# Side-chain changes in a minibinder against a Lon N-terminal domain-containing protein

The binder covers a patch near the C-terminal end of the target sequence, where two helical segments and the loop between them present aliphatic side chains among polar and charged ones. The target is a Lon N-terminal domain-containing protein from Chloroflexota, and the binder is a helical miniprotein of 86 residues.

Target sequence: MVKIGEVIQSSSMDFVSEGYDLKKPPAIGSFVSAGQNEPYIIGIVQNVRVEPFDVTRPVLARGQDMANESDVFNQNPQLMDLLTVRFDCITVGTKLSTHIFEGYSTLPPMIHSFVYPTKLDILLEFVRSLNFIKTVLNTRTSDPDLLLIACVREIYSVLEGEEGQILAQSLKQKLVSELARDSSRLIKILQYLGD

Starting binder sequence: GSFDRFFDSDEKLRKIRNIIKSLASLIIKDTDNLDENYELFKDLKDSAEKELENTDGDDPDEKKVLEVLIEMAEEGMEELEEKRKQ

The two are predicted to dock like this:
């Protein structure tokens, strides 16, 4: 696995990673892991920000007289060096040995821990309980329902074969179970997911 | 305008009816949990009825969606009762 960033802010409930590639941040709803070695802190990307490294040097518009967006960067190559990408992650679990512990971590990931896309085998093991659904729905973000939809789409994109079909059906069944008493919210989420 | 709203409403209702039908089919396919799934239909019905009571009537499309959901939940409960007899 190739590291995609490193932790620059950390708590037991969430962490912020600075990304290594400005052009390839993880998608919202992606599962990521903090730590080169166990325990791995599992997070969900809830937000991605492109911003200057130095908050005292605001980004200024430079392209009014340029016909092509690429000319802004070609004529000002230093601009890429002034920007970074940061992604905000909610902590949803910890992988240690043969176990996955769900919820907030006992210890936050260390500052400067490397962040990786969560390995497929760990991702599938983590999501099999389906408890992340309730966790995401209760997150204090501006739109937890859209975050959940993004997570489910990311999971669907890696599901394969009959085992994948069973997990996809289980995901829908868990959505019904969690939202049966909030039928409007359930219908809205299912509309965004399609069929 | 109102012409656009009329067409959007009909298409929206058809899509929602299909989603509700797919949802009901998913619940009914799980034959290992008949009692639990009956309660899911009951919860869906009760939730939709409660929201229907709280609707002030300004959105007739929302009212229709809630009525469709109640109807399908009732049909789902009836179908699960029939499966119990078999």
């Amino acid at each position: 696995m190739v590291k995609i960033g490193e932790v620059i802010q950390s708590s037991s409930m969430d962490f912020v990673s600075e990304g290594y590639d400005l052009k390839k941040p993880p998608a919202i709803g992606s599962f990521v892991s903090a730590g080169q070695n166990e325990p791995y802190i599992i997070g969900i990307v809830q937000n991605v920000r492109v911003e200057p490294f130095d908050v005292t040097r605001p980004v200024l518009a430079r392209g009014q007289d340029m016909a092509n967006e690429s000319d802004v960067f070609n004529q000002n190559p230093q601009l890429m060096d002034l920007l970074t990408v940061r992604f905000d992650c909610i902590t949803v679990g910890t992988k240690l040995s043969t176990h996955i512990f769900e919820g907030y971590s006992t210890l936050p990931p260390m500052i400067h821990s490397f962040v990786y896309p969560t390995k497929l085998d760990i991702l599938l093991e983590f999501v099999r309980s389906l408890n992340f659904i309730k966790t995401v729905l209760n997150t204090r973000t501006s739109d937890p329902d859209l975050l959940l939809i993004a997570c489910v789409r990311e999971i669907y994109s890696v599901l394969e074969g009959e085992e994948g079909q069973i997990l996809a059906q289980s995901l829908k069944q868990k959505l019904v179970s969690e939202l049966a008493r909030d039928s409007s919210r359930l219908i809205k989420i299912l509309q965004y997911l399609g069929d | 305008g109102s012409f656009d709203r009329f067409f959007d409403s009909d298409e929206k209702l058809r899509k929602i009816r299909n989603i509700i039908k797919s949802l009901a089919s998913l619940i009914i396919k799980d034959t290992d949990n008949l009692d639990e799934n009956y309660e899911l239909f009951k919860d869906l019905k009760d939730s939709a009825e409660k929201e229907l009571e709280n609707t002030d009537g300004d959105d007739p499309d929302e009212k229709k969606v809630l009525e469709v959901l109640i109807e399908m939940a009732e049909e789902g409960m009836e179908e699960l009762e029939e499966k119990r007899k078999q």

In the starting complex, binder helix 1 lays I16, I19, I20, L23 and L26 against the target helices. Helix 2 meets the target's A180–S184 stretch through D43, L44, S47 and E51, while helix 3 contributes L69. All structures and effects on binding are computational judgments drawn from a model's assessment of the interface, not measurements. Each trial alters the parent sequence, meaning the best design up to that point, and is compared with it.

## Trial 1: D43→Y

After D43→Y, the predicted affinity for the target is much lower. In the parent sequence, D43 on helix 2 rests against target A180 and R181 and forms a salt bridge with the arginine. With tyrosine, the binder cannot be placed reliably on the target. Loss of the negative charge, the bulk of the ring, or both may be responsible.

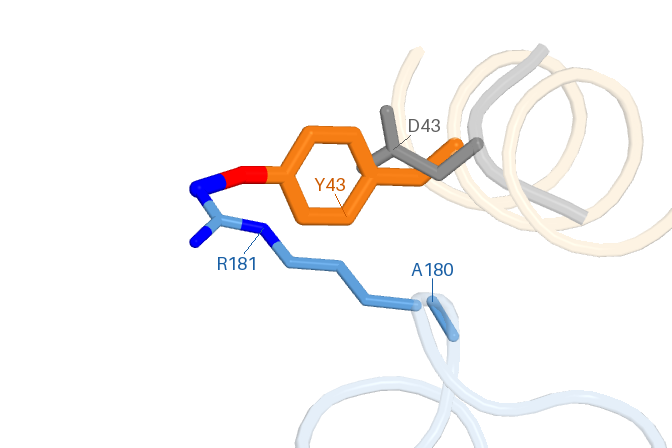
D43→Y beside target A180 and R181, with the old side chain in gray, the new one in orange and target residues in blue. Here and below, any dashes link polar atoms that lie close in one sampled model; a bond that most other predictions lack is treated as absent in the text.

## Trial 2: I16→V

For the binder carrying I16→V, the modelled association is on par with that of the parent sequence, which is retained. Both side chains reach target Q191 from helix 1, so the extra carbon of isoleucine appears dispensable.

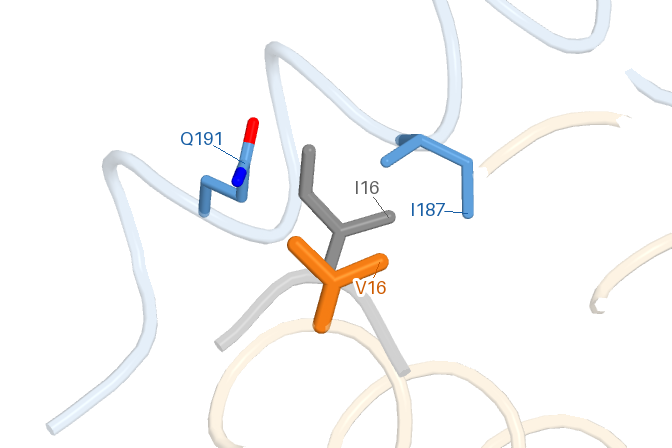
I16→V with target I187 and Q191.

## Trial 3: I19→L

If the binder is given I19→L, it is expected to bind about as well as before. Leucine keeps this helix 1 position against target L190 and also reaches Q191. The two isomers seem to cover the hydrophobic surface comparably, and the change is not kept.

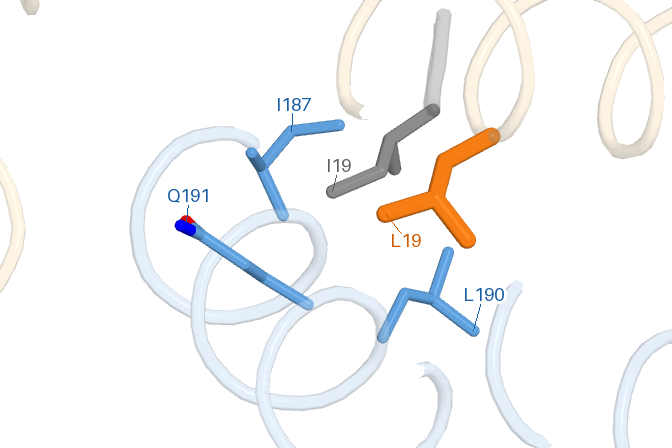
I19→L with target I187, L190 and Q191.

## Trial 4: S47→W

The S47→W variant is predicted to bind far worse. S47 on helix 2 lies against target R181 and hydrogen-bonds to the backbone of R181 and S183, as well as to the S183 side chain. The variant has no dependable binding geometry. Tryptophan lacks the hydroxyl and is probably too large for such a close approach to the target backbone.

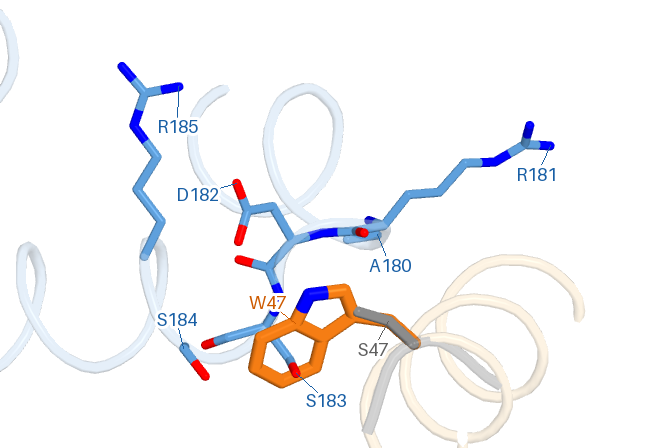
S47→W laid onto the parent pose, with target residues A180 through R185.

## Trial 5: S22→H + L69→Q

After S22→H + L69→Q, the computed affinity is lower. S22 on helix 1 has no stable target contact, and histidine only grazes target K172 and D195. On helix 3, glutamine trades the leucine's packing against target S183 for marginal contact with S183 and I187. A new backbone hydrogen bond between binder L26 and target Q173 does not compensate. Weaker packing at position 69 is a possible cause, but the two changes cannot be separated.

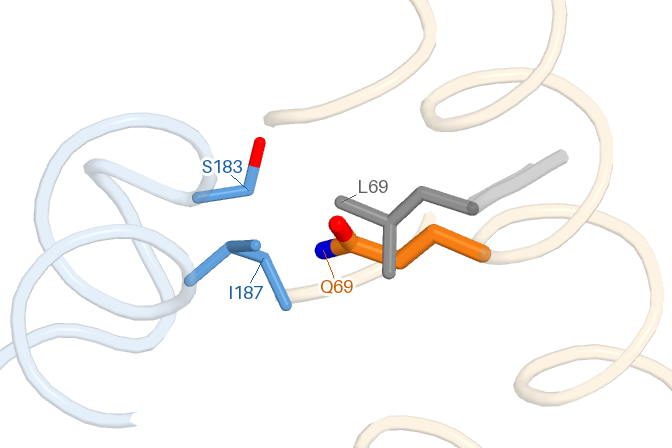
L69→Q with target S183 and I187.

## Trial 6: L44→K

For the binder carrying L44→K, association is predicted to be strongly disfavored relative to the parent sequence. L44 on helix 2 sits against target A180, whereas the lysine variant gives no well-defined complex. A likely reason is the cost of burying a charge at a largely nonpolar contact.

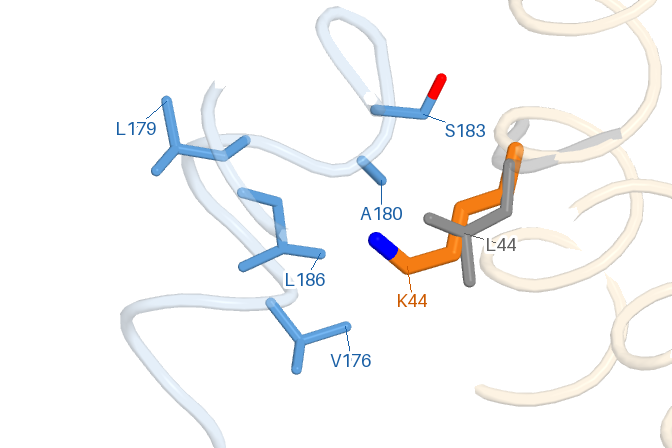
L44→K laid onto the parent pose, with target V176, L179, A180, S183 and L186.

## Trial 7: A48→V

Given A48→V, the binder is expected to bind much worse. A48 on helix 2 only brushes target S183, yet valine leaves the binder's placement uncertain. That faint contact does not explain so large a loss, though there may be too little room for a branched side chain.

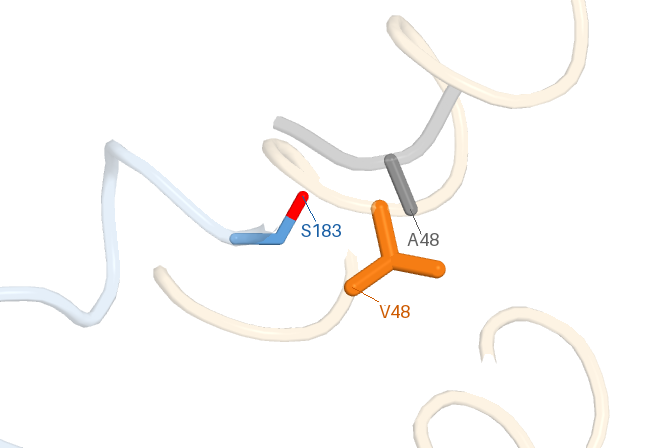
A48→V with target S183.

## Trial 8: I19→L + D43→F

For the I19→L + D43→F variant, modelled binding is far weaker. In the parent sequence, I19 meets target L190 and D43 pairs with target R181, while the variant yields no trustworthy arrangement. Because I19→L alone is neutral in trial 3, phenylalanine is the probable cause. Like tyrosine, it replaces a small acid with an uncharged ring.

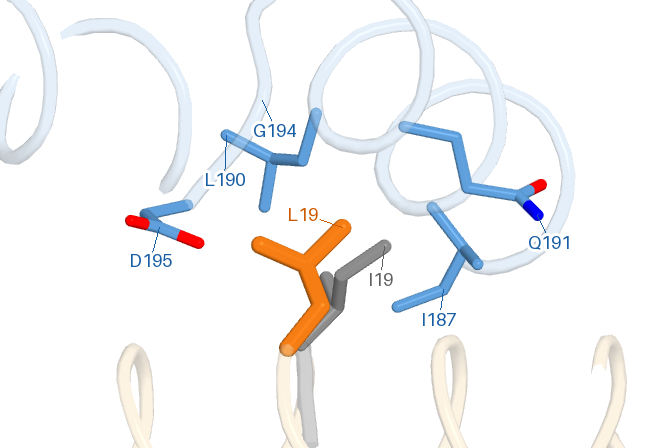
I19→L laid onto the parent pose, with target I187, L190, Q191, G194 and D195.

## Trial 9: D30→E + D43→E

After D30→E + D43→E, the predicted affinity is lower. Binder loop position 30 skims target Q173 with either acid. E43 keeps the salt bridge to target R181 and the contact with A180 but no longer packs against the arginine, and binder I16 loses target Q191. Side-chain length may therefore matter at position 43 as well as charge, although an effect of D30→E cannot be excluded.

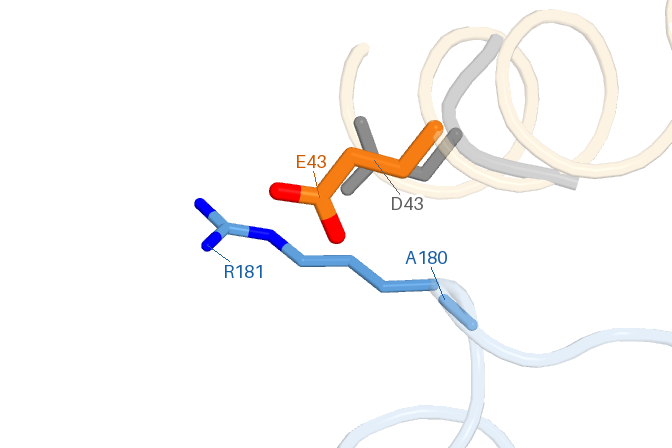
D43→E with target A180 and R181.

## Trial 10: L23→I

For the binder carrying L23→I, the computed association is favored over that of the parent sequence. L23 on helix 1 contacts target V176, and isoleucine adds L186 and L190. On helix 2, L40 gains contact with target S177, and L44 forms a backbone-to-backbone hydrogen bond with target A180. Branching closer to the backbone appears to fit the hydrophobic surface between the target helices better. The variant becomes the parent sequence.

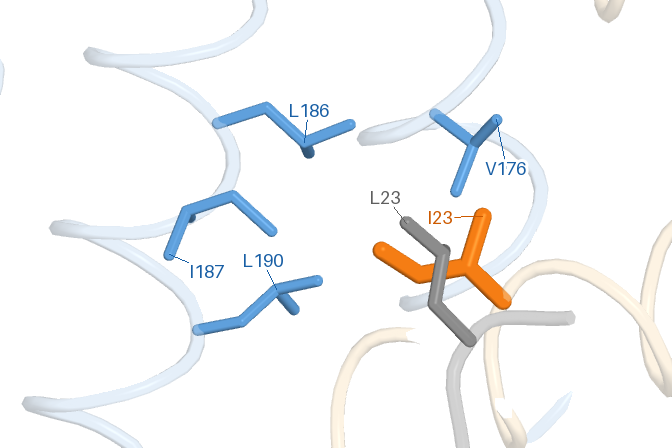
L23→I with target V176, L186, I187 and L190.

## Trial 11: R17→V

If the binder is given R17→V, it is predicted to bind essentially no differently. Neither residue at this helix 1 position makes lasting contact with the target. Elsewhere, helix 2 gains contacts with target V176 and A180, while binder I19, L26 and I27 lose those with target Q191, K172 and V176, respectively. These shifts may offset each other, and the change is dropped.

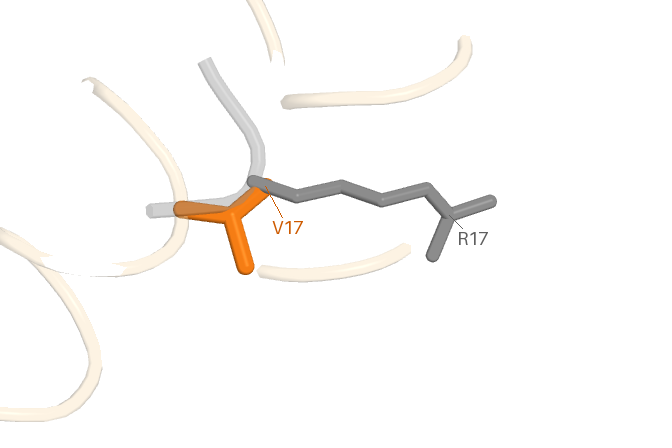
R17→V, with no target residue near enough to be drawn.

## Trial 12: I19→L + E51→D

For the I19→L + E51→D variant, predicted binding is about the same. L19 holds target L190 but gives up Q191, which I19 reaches in the current parent sequence. On helix 2, E51 scarcely meets target S184, whereas aspartate hydrogen-bonds to it but lies near the negatively charged target D182. Repulsion may cancel the benefit of the bond. Neither change is carried forward.

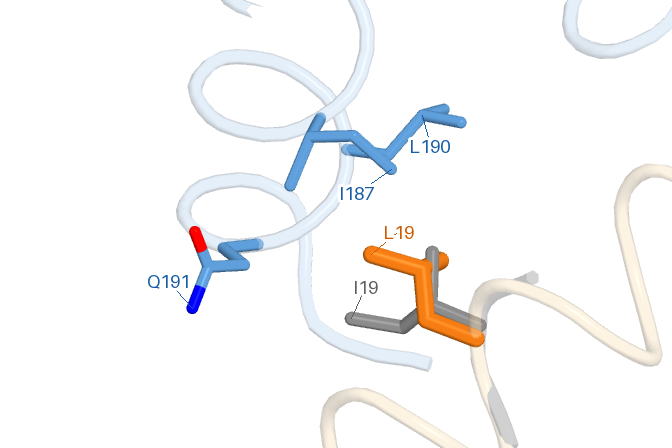
I19→L with target I187, L190 and Q191.

## Trial 13: S47→V

After S47→V, the modelled affinity is much lower. Valine cannot reproduce the hydrogen bonds from the serine hydroxyl to target R181 and S183, and no reliable complex emerges. Since this modest side chain fares about as poorly as tryptophan, the position probably needs the hydroxyl, very small size, or both.

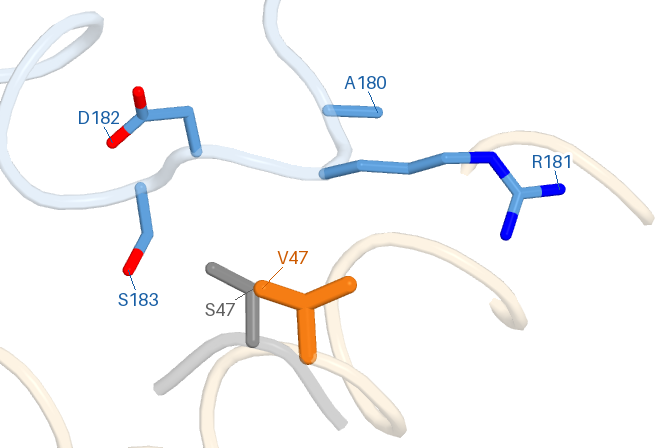
S47→V with target A180, R181, D182 and S183.

## Trial 14: A48→S

For the binder carrying A48→S, the predicted association roughly matches that of the parent sequence, which stays in place. Serine, like alanine, only just reaches target S183, and nearby helices show a mixture of gained and lost contacts. Together with the valine result, this suggests that size matters more than polarity at position 48.

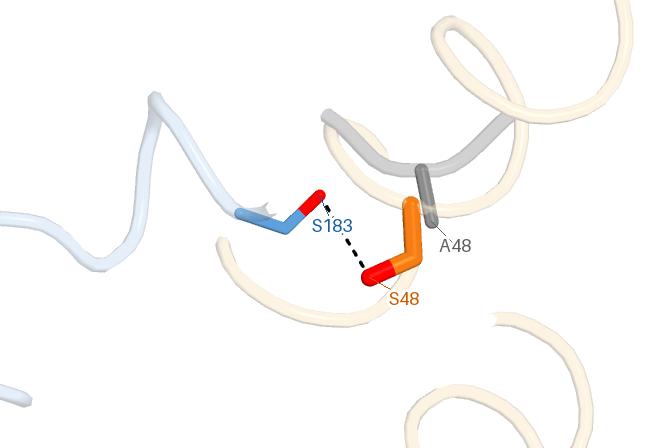
A48→S with target S183.

## Trial 15: I16→V + L26→A

Given I16→V + L26→A, the binder is expected to bind much as before. V16 still meets target Q191. A26 retains packing against target Q173 but loses Q169, K172 and the backbone hydrogen bond to Q173. Other contacts rearrange, and gains such as binder I23 with target K172 and binder V65 with target I187 may compensate. A large side chain at position 26 seems unnecessary here, but the parent sequence is retained.

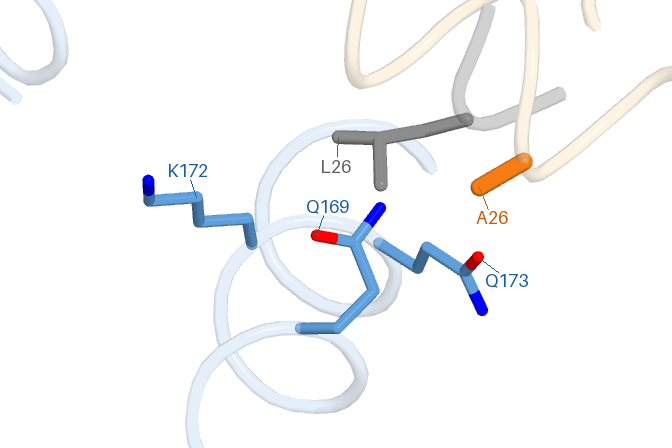
L26→A with target Q169, K172 and Q173.

## Trial 16: I19→L + S22→E

The I19→L + S22→E variant is predicted to bind better. Where S22 has no persistent contact, glutamate lies against target K172 and forms a salt bridge with it. L19 keeps target L190 and exchanges Q191 for K172. The binder shifts on the target, bringing I16 to target L190, I23 to K172 and L40 to V176. It loses the contacts of L26 with target K172 and I27 with V176, along with the backbone bond from L44 to A180.

The new charge pair is a plausible source of the gain, since I19→L brings none in earlier trials. However, S22→E is not tested alone, so the credit belongs to the pair, and both changes are kept.

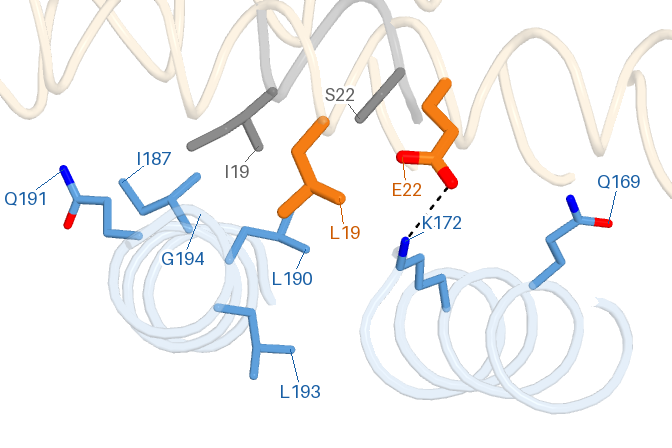
I19→L + S22→E with target Q169, K172, I187, L190, Q191, L193 and G194.

## Final design and target preferences

The best design carries I19→L + S22→E + L23→I. Its predicted binding is far better than that of the starting design, and its interface is modelled with confidence.

Final binder sequence: GSFDRFFDSDEKLRKIRNLIKEIASLIIKDTDNLDENYELFKDLKDSAEKELENTDGDDPDEKKVLEVLIEMAEEGMEELEEKRKQ

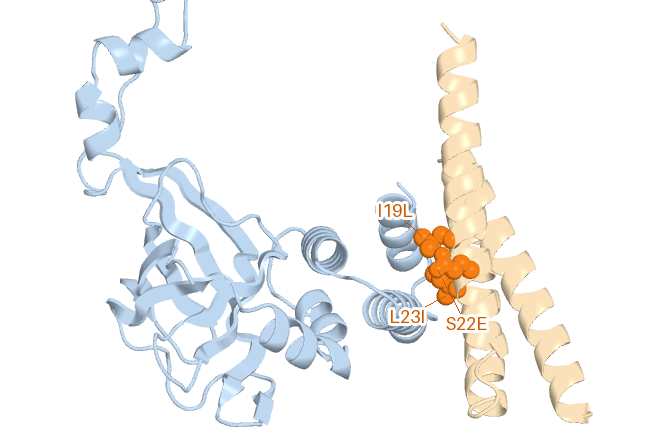
The final complex, with the target in pale blue, the binder in pale orange and side chains that differ from the start as orange spheres.

On helix 1, the predictions favor aliphatic side chains across target V176 and L190, with isoleucine preferred over leucine at binder position 23. They also favor glutamate at 22 together with leucine at 19, both facing target K172. Positions 16 and 26 tolerate smaller nonpolar residues. Helix 3 covers target I187 with E62, V65 and L66, although these positions are untested.

On helix 2, the predictions favor a close fit to the target's A180–S183 stretch: aspartate at 43 to pair with R181, leucine at 44 against V176 and A180, serine at 47 to hydrogen-bond with R181 and S183, and a small residue such as alanine or serine at 48. They argue against aromatic rings at 43, lysine at 44, larger nonpolar replacements at 47 and valine at 48.